The target was the COX assembly mitochondrial protein homolog, isoform X2, from Oscarella lobularis.

Target sequence: MSVVLPDGKLRRVEEDVLIPKIMREEAMKRCDKHVQAFIECCKGRTVTMAFKCRKENKDMKNCLVTNFQDPALFEECKKRYLNDREAFQEKHRNQNS

Starting antibody Fv, numbered sequentially along each chain: VH: EVQLVQSGPEVKKPGASIKVSCRASGYTFTKDYITWVRQAPGQGLEWMGWILLSSGMSNSAQKFQGRVTMTTDTSTSTAYMEVRSLRSDDTAVYYCARGDPSSGTYISYLYWGQGTLVTVSS VL: DIVMTQSPLSLPVTLGQPASISCRSSRGLLSFLGVIFLNWFQQRPGQSPRRLIHNGSNRDSGVPDRFSGSGSRTDFTLKISRVEAEDVGVYYCMQSRPSSSTFGQGTKVEIK

The predicted pose of the binder on its target:
């Protein structure tokens, strides 16, 4: 891990993988009602019975997909990610000085 | 009925700035983005960025960072886009577009303004 | 930025015949949740653009079913099953990753 980017710039893996993982976590939180409704519907059912929870699955997926595409959520998650990256870089600089 | 009404055409000299307005009327929802897109004469569409009307949060394409400012007036549901240090290659029709969450994305481009021609010439 | 490349750039068509437009992205547009960050727009002569397709293949409300989108990862296609006179215009693909968006160059469709 020797590449250090200018402040505010993202590597491809940060933009394509790391920040989207944070977004998925936040989308799950925003969609908790739908996620819980799907889980409750699936309790005590086999995988073949998941057809009976098709509406709940669709509602959950629609909520997650909508939030995962949200540019404001991306900016919020990017800010959080960059703050954590800055703290890591500051610790590294102090260790080397 | 959702409408986006933009300010009228303008002629500017290089080095000046331009502020285009986009007034949204009709339906208001909890998240409402205005997206800016421009089109130089005879050319294709170019994405410029977005602003979230409720908070004023915005982002712009890298090429415009540093000289484009997007703002909002929430009391009138109006978005503004300012381009500073105008050059002749900024001559374009500038469009605003509005999203609708029911379309499966927050920025859905369902409603478009009529366009604002900005001509930059010496 | 992600580069979106369309072909052909000019597409003369015969009324009633099918038409197909290709779009290629420089980076994959499929996300974790199966979201496809690919959209198609139509701009008729003298008009503002109109979105036709989102999420790769989902038609927007009011878009005729003769328009369909398909494709995966980096290669996408817009098809018009039977071209009508009102379909004349320029068609754009657009990638819509939350970080930024990019239009393709456009494909001009005209009746021969």
């Amino acid at each position: 891990m020797s590449v250090v980017l200018p402040d505010g710039k993202l590597r491809r893996v940060e933009e394509d993988v790391l920040i989207p993982k944070i977004m998925r976590e936040e989308a799950m939180k925003r969609c908790d009602k739908h996620v819980q409704a799907f889980i409750e519907c699936c309790k005590g059912r086999t995988v073949t019975m998941a057809f009976k929870c098709r509406k709940e699955n669709k509602d959950m997926k629609n909520c997650l997909v909508t939030n995962f595409q949200d540019p404001a959520l991306f900016e919020e998650c990017k800010k959080r990610y960059l703050n954590d990256r800055e703290a890591f870089q500051e610790k590294h600089r102090n260790q080397n000085s | 009925e959702v409408q986006l009404v933009q300010s009228g055409p303008e002629v500017k000299k290089p080095g000046a700035s331009i502020k285009v307005s986009c007034r949204a009327s009709g339906y208001t929802f909890t998240k409402d983005y205005i997206t800016w897109v421009r089109q130089a004469p005879g050319q294709g569409l170019e994405w410029m960025g977005w602003i979230l009307l409720s908070s004023g949060m915005s982002n712009s394409a890298q090429k415009f960072q540093g000289r484009v400012t997007m703002t909002t007036d929430t009391s009138t549901s109006t978005a503004y886009m300012e381009v500073r240090s105008l050059r002749s290659d900024d001559t374009a029709v500038y469009y605003c577009a509005r999203g609708d969450p029911s379309s499966g994305t927050y920025i859905s481009y369902l409603y478009w303004g009529q366009g604002t021609l900005v001509t930059v010439s010496s | 930025d992600i580069v979106m490349t369309q072909s052909p750039l000019s597409l003369p068509v015969t009324l009633g015949q099918p038409a197909s437009i290709s779009c290629r992205s420089s980076r994959g547009l499929l996300s974790f949740l199966g979201v496809i960050f690919l959209n198609w727009f139509q701009q008729r002569p003298g008009q503002s653009p109109r979105r036709l397709i989102h999420n790769g293949s989902n038609r927007d409300s009011g878009v005729p079913d003769r328009f369909s989108g398909s494709g995966s990862r980096t290669d996408f296609t817009l098809k018009i099953s039977r071209v009508e006179a009102e379909d004349v215009g320029v068609y754009y693909c657009m990638q819509s990753r939350p970080s930024s968006s990019t239009f393709g160059q456009g494909t001009k469709v005209e009746i021969k």

Nothing was tested at the bench; every structure and every change in binding was a model's prediction.

The first variant, with leucine in place of heavy-chain Tyr33 and glutamate in place of light-chain Pro98, left the antibody a much weaker predicted binder. Tyr33 had hydrogen-bonded to the target's Asp70 and Ala72 backbone, and Pro98 had rested against its Gln69 and Phe74. Leucine lacks that hydroxyl, and glutamate puts a charge where a nonpolar ring had been. The variant could not be placed reliably on the target, so any explanation remained tentative.

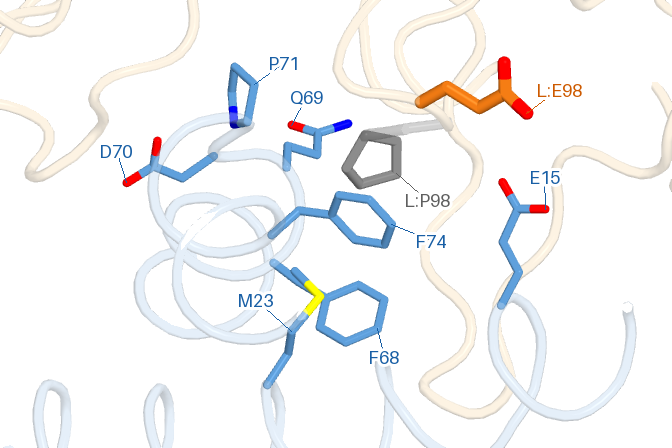
Glutamate in place of light-chain Pro98 near the target's Gln69 and Phe74, with the old side chain gray, the new one orange and target residues blue. Only one of the repeated predictions is pictured each time, with dashes for its possible hydrogen bonds; the text counts only contacts that most of the models share.

With histidine in place of heavy-chain Tyr33, predicted affinity seemed about the same as for the parent sequence, the best design so far. Histidine kept the hydrogen bond to the target's Asp70, while giving up the bond to Ala72 and the packing on Pro71. That suggested the Asp70 bond was the more useful part of tyrosine's job.

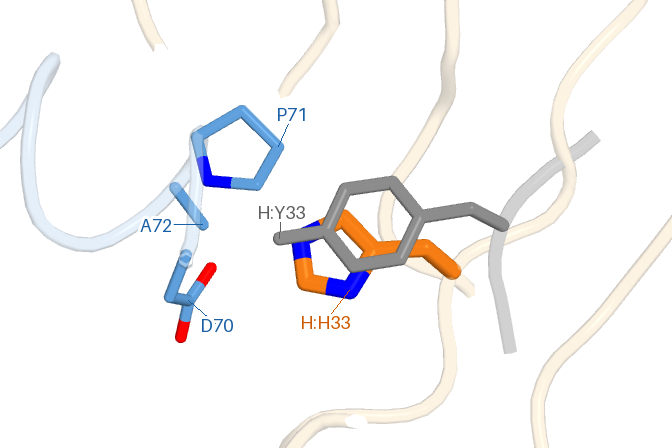
Histidine in place of heavy-chain Tyr33, beside the target's Asp70, Pro71 and Ala72.

Proline in place of heavy-chain Tyr33, together with aspartate in place of light-chain Phe32, was predicted to be detrimental to binding. Proline made no hydrogen bonds and only grazed the target's Pro71. In CDR-L1, Phe32 had covered the target's Val17, Pro20 and Lys21, whereas aspartate formed a salt bridge with Arg24. That ion pair apparently could not repay the combined losses.

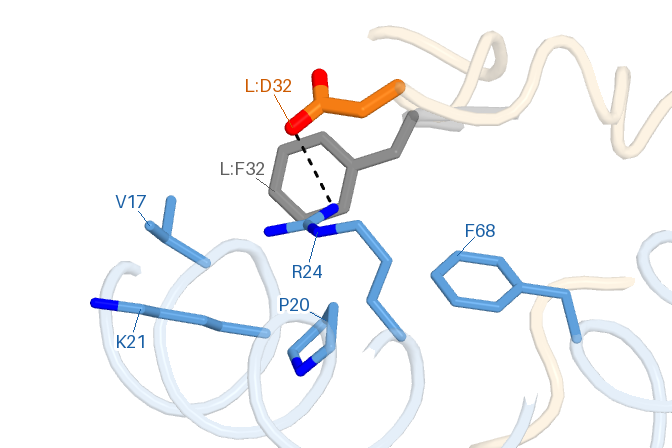
Aspartate in place of light-chain Phe32, near the target's Pro20, Lys21 and Arg24.

Here's what isoleucine in place of light-chain Ser99 did: it raised predicted affinity. This CDR-L3 serine had hydrogen-bonded to the target's Glu15 and touched Phe74; isoleucine packed against both. An exposed hydrogen bond competes with water, so covering an aromatic ring and glutamate's carbon stem was plausibly worth more. This variant became the parent sequence.

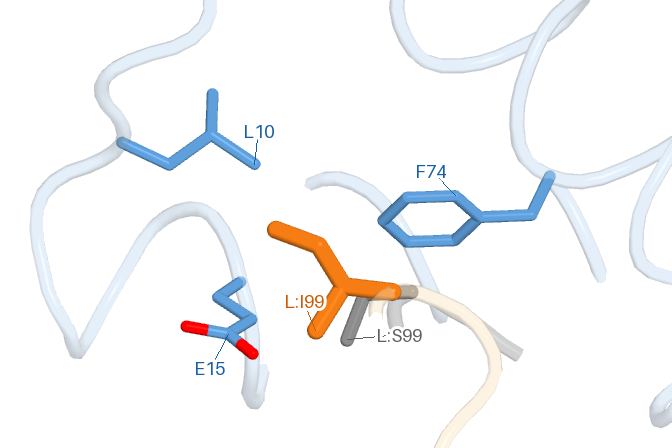
Isoleucine in place of light-chain Ser99, among the target's Leu10, Glu15 and Phe74.

So here's the deal with tyrosine in place of heavy-chain Ile107 and asparagine in place of light-chain Arg97: the variant bound worse in the model. Tyrosine sat on the target's Pro71, as isoleucine had. Short, neutral asparagine, however, lost arginine's salt bridge to the target's Asp16, and CDR-L1 contacts shifted too. The missing bridge was a likely cause, though it was not isolated.

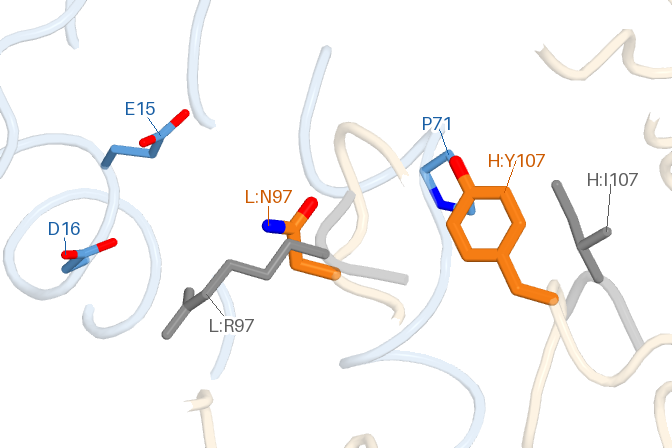
Tyrosine in place of heavy-chain Ile107 and asparagine in place of light-chain Arg97, with the target's Glu15, Asp16 and Pro71.

With phenylalanine in place of heavy-chain Tyr33 and serine in place of light-chain Ile99, predicted binding trailed that of the parent sequence. Phenylalanine packed on the target's Pro71 and Ala72 but had no hydroxyl for Asp70. Serine regained its bond to the target's Glu15, yet undid the previous improvement, which alone might have explained the drop.

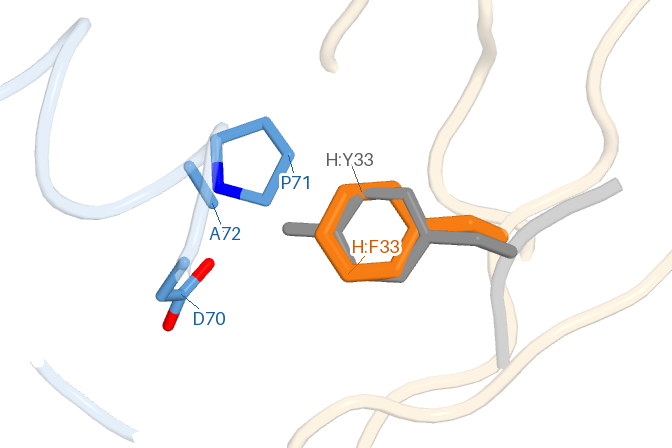
Phenylalanine in place of heavy-chain Tyr33, beside the target's Asp70, Pro71 and Ala72.

Tryptophan in place of light-chain Leu33 and isoleucine in place of light-chain Val35 left the antibody a stronger predicted binder. Leucine had touched the target's Arg24, Leu64 and Phe68; the broad indole ring kept these and reached Ala27 and Met28. Isoleucine retained valine's partners, the target's Val65, Phe68 and Gln69. Fuller coverage of this largely hydrophobic helical surface probably helped, and both mutations were carried forward.

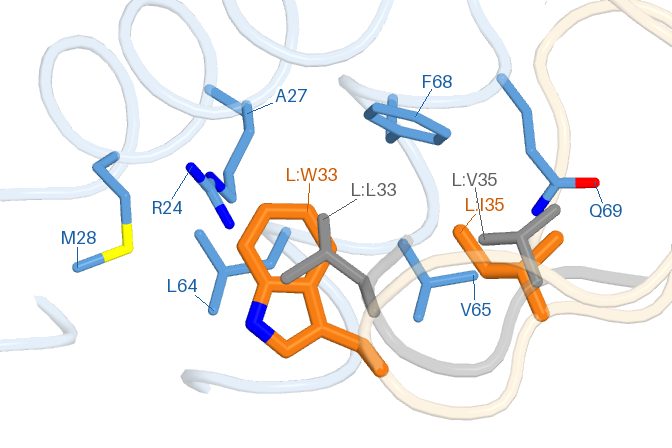
Tryptophan in place of light-chain Leu33 and isoleucine in place of Val35, with the target's Met28, Leu64, Val65 and Phe68.

With aspartate in place of heavy-chain Pro101 and serine in place of heavy-chain Gly104, affinity seemed far lower in the model. Position 101 had no lasting target contact before or after, and position 104 only skimmed the surface. Nearby, though, heavy-chain Tyr106 slipped from the target's Thr66 and Asp70 onto Gln69. Proline and glycine both shape backbones, so CDR-H3 may have been distorted.

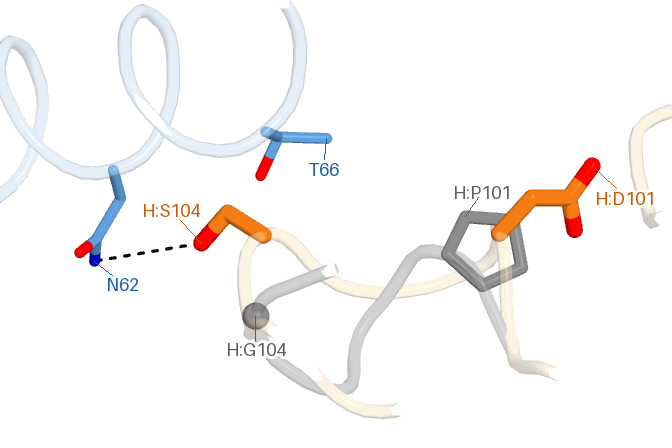
Aspartate in place of heavy-chain Pro101 and serine in place of Gly104 near the target's Asn62 and Thr66, with the old binder laid onto the new pose.

Isoleucine in place of heavy-chain Tyr106, with threonine in place of light-chain Phe32, was predicted to harm binding. Isoleucine kept tyrosine's contacts with the target's Thr66 and Asp70. Phe32 had spanned the target's Pro20, Lys21, Arg24 and Phe68, while little threonine merely brushed the last two. That uncovered patch was the more visible loss, although either missing ring could have mattered.

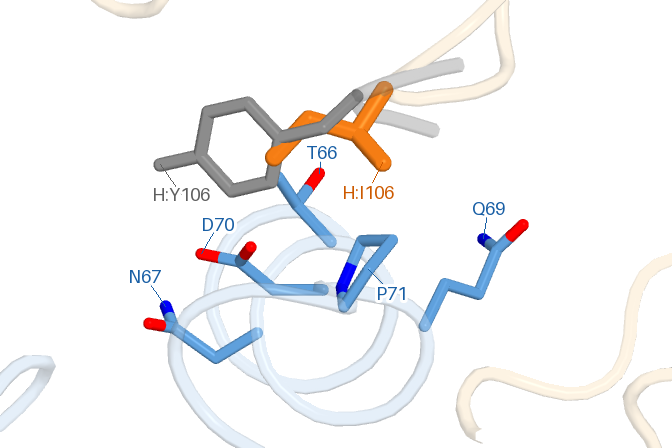
Isoleucine in place of heavy-chain Tyr106, near the target's Thr66, Asn67 and Asp70.

Here's what tyrosine in place of heavy-chain Met57 and valine in place of light-chain Ile35 did: they sharply lowered predicted affinity. Flexible methionine had lain against the target's Ala72; the stiffer tyrosine lost that contact and hardly reached Lys79. Valine kept all of isoleucine's partners. These modest differences did not account for so large a fall.

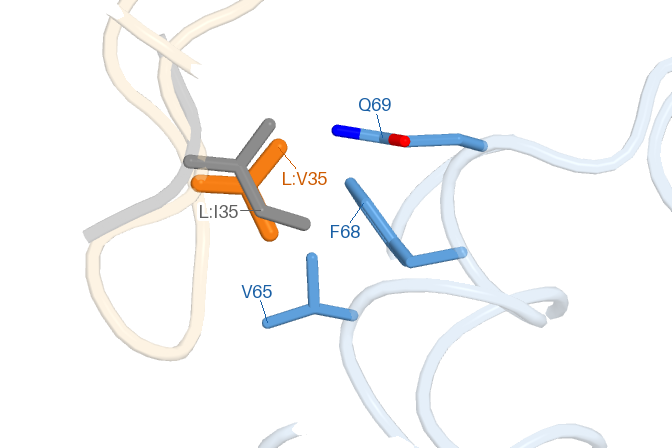
Valine in place of light-chain Ile35, against the target's Val65, Phe68 and Gln69.

As for aspartate in place of light-chain Arg27 and tyrosine in place of light-chain Ile99, that variant bound far worse in the model. Arg27 had formed salt bridges with the target's Glu15 and Asp16, despite lying near its Arg12. Aspartate paired with Arg12 instead, bringing negative charge to an already acidic patch. Tyrosine kept the target's Phe74 but lost Glu15, and CDR-L1 packing loosened. Both charge and bulk may have contributed.

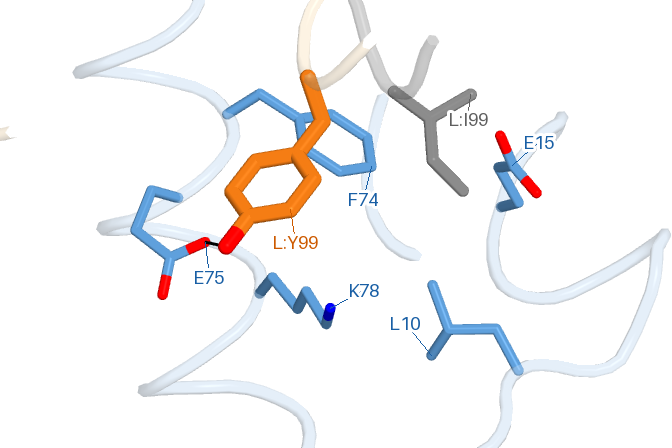
Tyrosine in place of light-chain Ile99, near the target's Glu15 and Phe74.

With leucine in place of heavy-chain Tyr106 and isoleucine in place of light-chain Pro98, predicted binding fell far behind that of the parent sequence. Leucine still met the target's Thr66 and Asp70, while isoleucine kept its Met23 and Phe74 and exchanged Gln69 for Pro71. Contacts also disappeared elsewhere in both chains, so losing proline's rigidity or tyrosine's flat ring perhaps disturbed the wider fit.

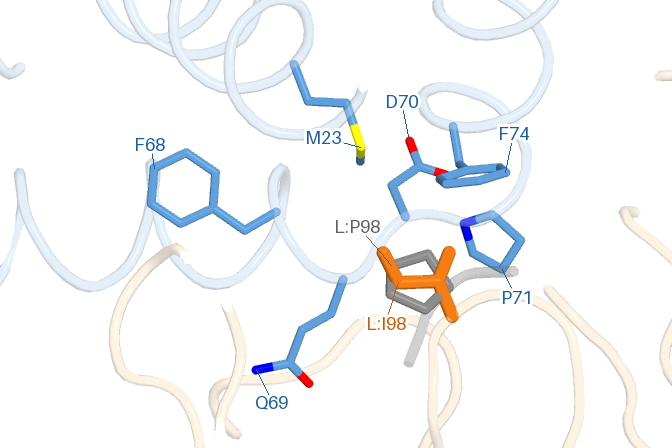
Isoleucine in place of light-chain Pro98, among the target's Met23, Gln69, Pro71 and Phe74.

Serine in place of heavy-chain Thr105 and phenylalanine in place of light-chain Ser31 left the antibody a stronger predicted binder. The heavy-chain mutation loosened a contact with the target's Gln69. In the light chain, serine had scarcely reached the target's Phe68, whereas phenylalanine packed on both Phe68 and Pro20. That added nonpolar contact was the likelier source of the gain, and both mutations joined the parent sequence.

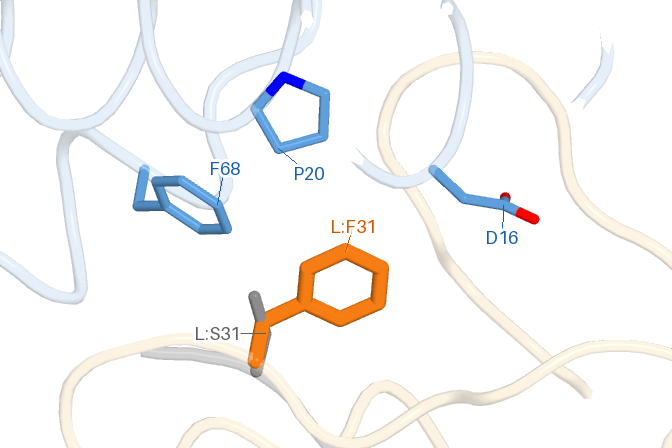
Phenylalanine in place of light-chain Ser31, near the target's Asp16, Pro20 and Phe68.

With threonine in place of heavy-chain Ser58 and glutamine in place of light-chain Leu30, predicted affinity seemed about the same. Neither position engaged the target consistently, before or after, which probably explained the tolerance. The parent sequence stayed as it was.

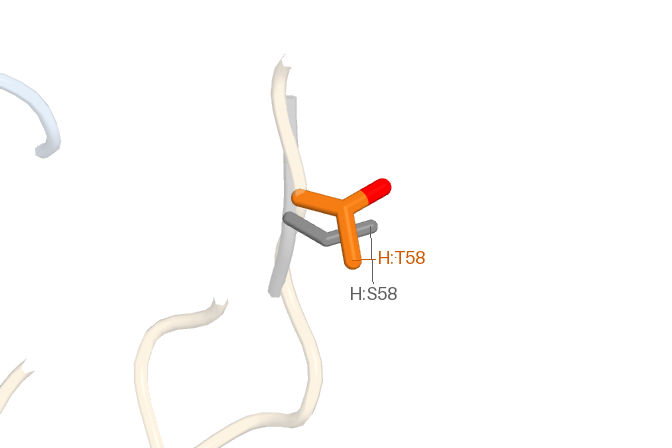
Threonine in place of heavy-chain Ser58, with no target residue near enough to draw.

Applied alone, serine in place of heavy-chain Gly104 was predicted to be neutral for binding. Both residues hydrogen-bonded to the target's Thr66 through their own backbone, which needs no particular side chain. This pointed to the Pro101 mutation, or the combination, as the earlier problem, although the parent sequence had since changed.

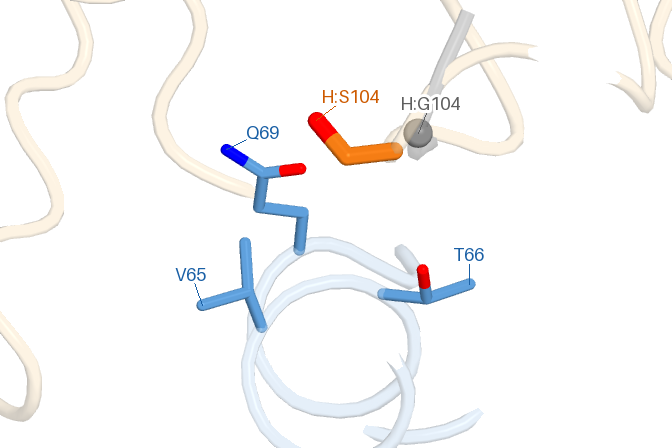
Serine in place of heavy-chain Gly104, near the target's Val65, Thr66 and Gln69.

Here's what threonine in place of heavy-chain Ser58 and lysine in place of heavy-chain Leu110 did: they kept predicted affinity essentially unchanged. Both positions stayed clear of the target, so even a new charge presumably had little to act on.

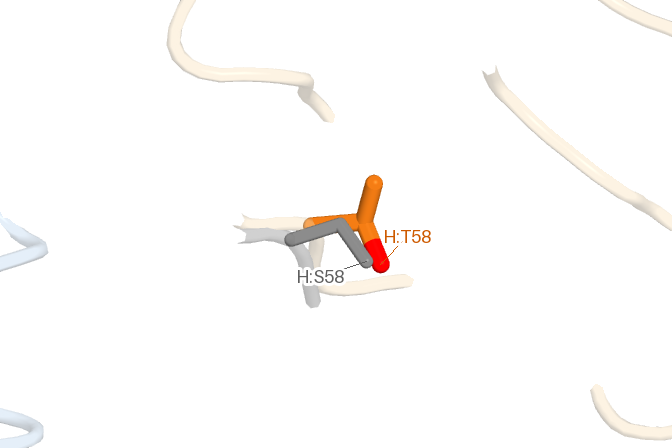
Threonine in place of heavy-chain Ser58, shown without target residues because none lay close.

And with phenylalanine in place of heavy-chain Tyr106 and valine in place of light-chain Ile99, the variant bound about the same in the model. Phenylalanine held the target's Thr66 and Asp70 but lost Asn67; valine held its Phe74 but lost Glu15. An aromatic ring and a branched hydrophobic side chain apparently preserved what mattered, and neither mutation was kept.

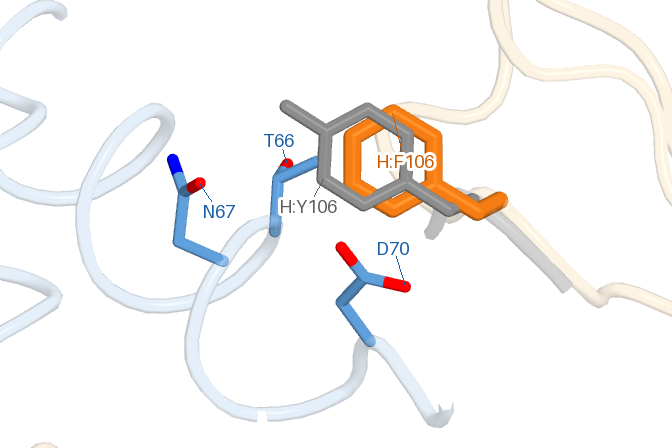
Phenylalanine in place of heavy-chain Tyr106, beside the target's Thr66, Asn67 and Asp70.

The best design overall therefore carried heavy-chain Ser105 and light-chain Phe31, Trp33, Ile35 and Ile99. It was predicted to bind far better than the starting antibody, through a confidently modelled interface.

Final sequence: VH: EVQLVQSGPEVKKPGASIKVSCRASGYTFTKDYITWVRQAPGQGLEWMGWILLSSGMSNSAQKFQGRVTMTTDTSTSTAYMEVRSLRSDDTAVYYCARGDPSSGSYISYLYWGQGTLVTVSS VL: DIVMTQSPLSLPVTLGQPASISCRSSRGLLFFWGIIFLNWFQQRPGQSPRRLIHNGSNRDSGVPDRFSGSGSRTDFTLKISRVEAEDVGVYYCMQSRPISSTFGQGTKVEIK

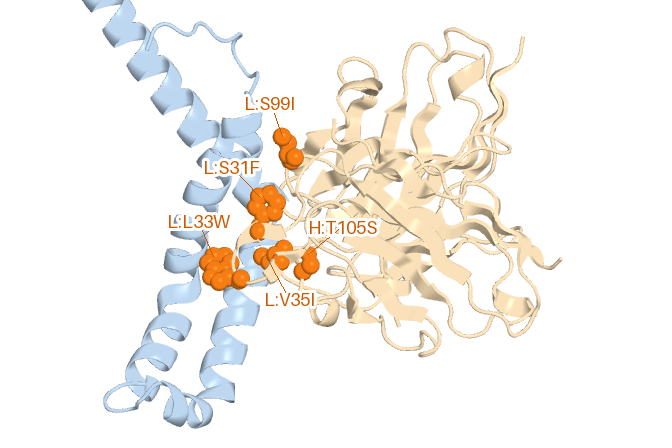
The whole final complex, with the target pale blue, the binder pale orange and side chains that differ from the start as orange spheres.

So what did this target want? The predictions favored broad hydrophobic coverage of its helical surface around Pro20, Met28, Leu64 and Phe68, supplied by aromatic rings at light-chain 31, 32 and 33 and isoleucine at 35. Against the target's Phe74, they favored proline at light-chain 98 and isoleucine or valine at 99. Light-chain Arg27 and Arg97 complemented the target's acidic Glu15 and Asp16.

In the heavy chain, the predictions favored a hydrogen-bonding ring at 33 for the target's Asp70 and an aromatic ring at 106 over its Thr66. Heavy-chain Trp50, Met57 and Ile107 covered the target's Pro71 and Ala72.

They disfavored variants that shrank those rings to small or aliphatic side chains, removed either arginine, put tyrosine at heavy-chain 57 or light-chain 99, or replaced heavy-chain Pro101 or light-chain Pro98. Those warnings came from paired mutations, so they were less certain for any single position.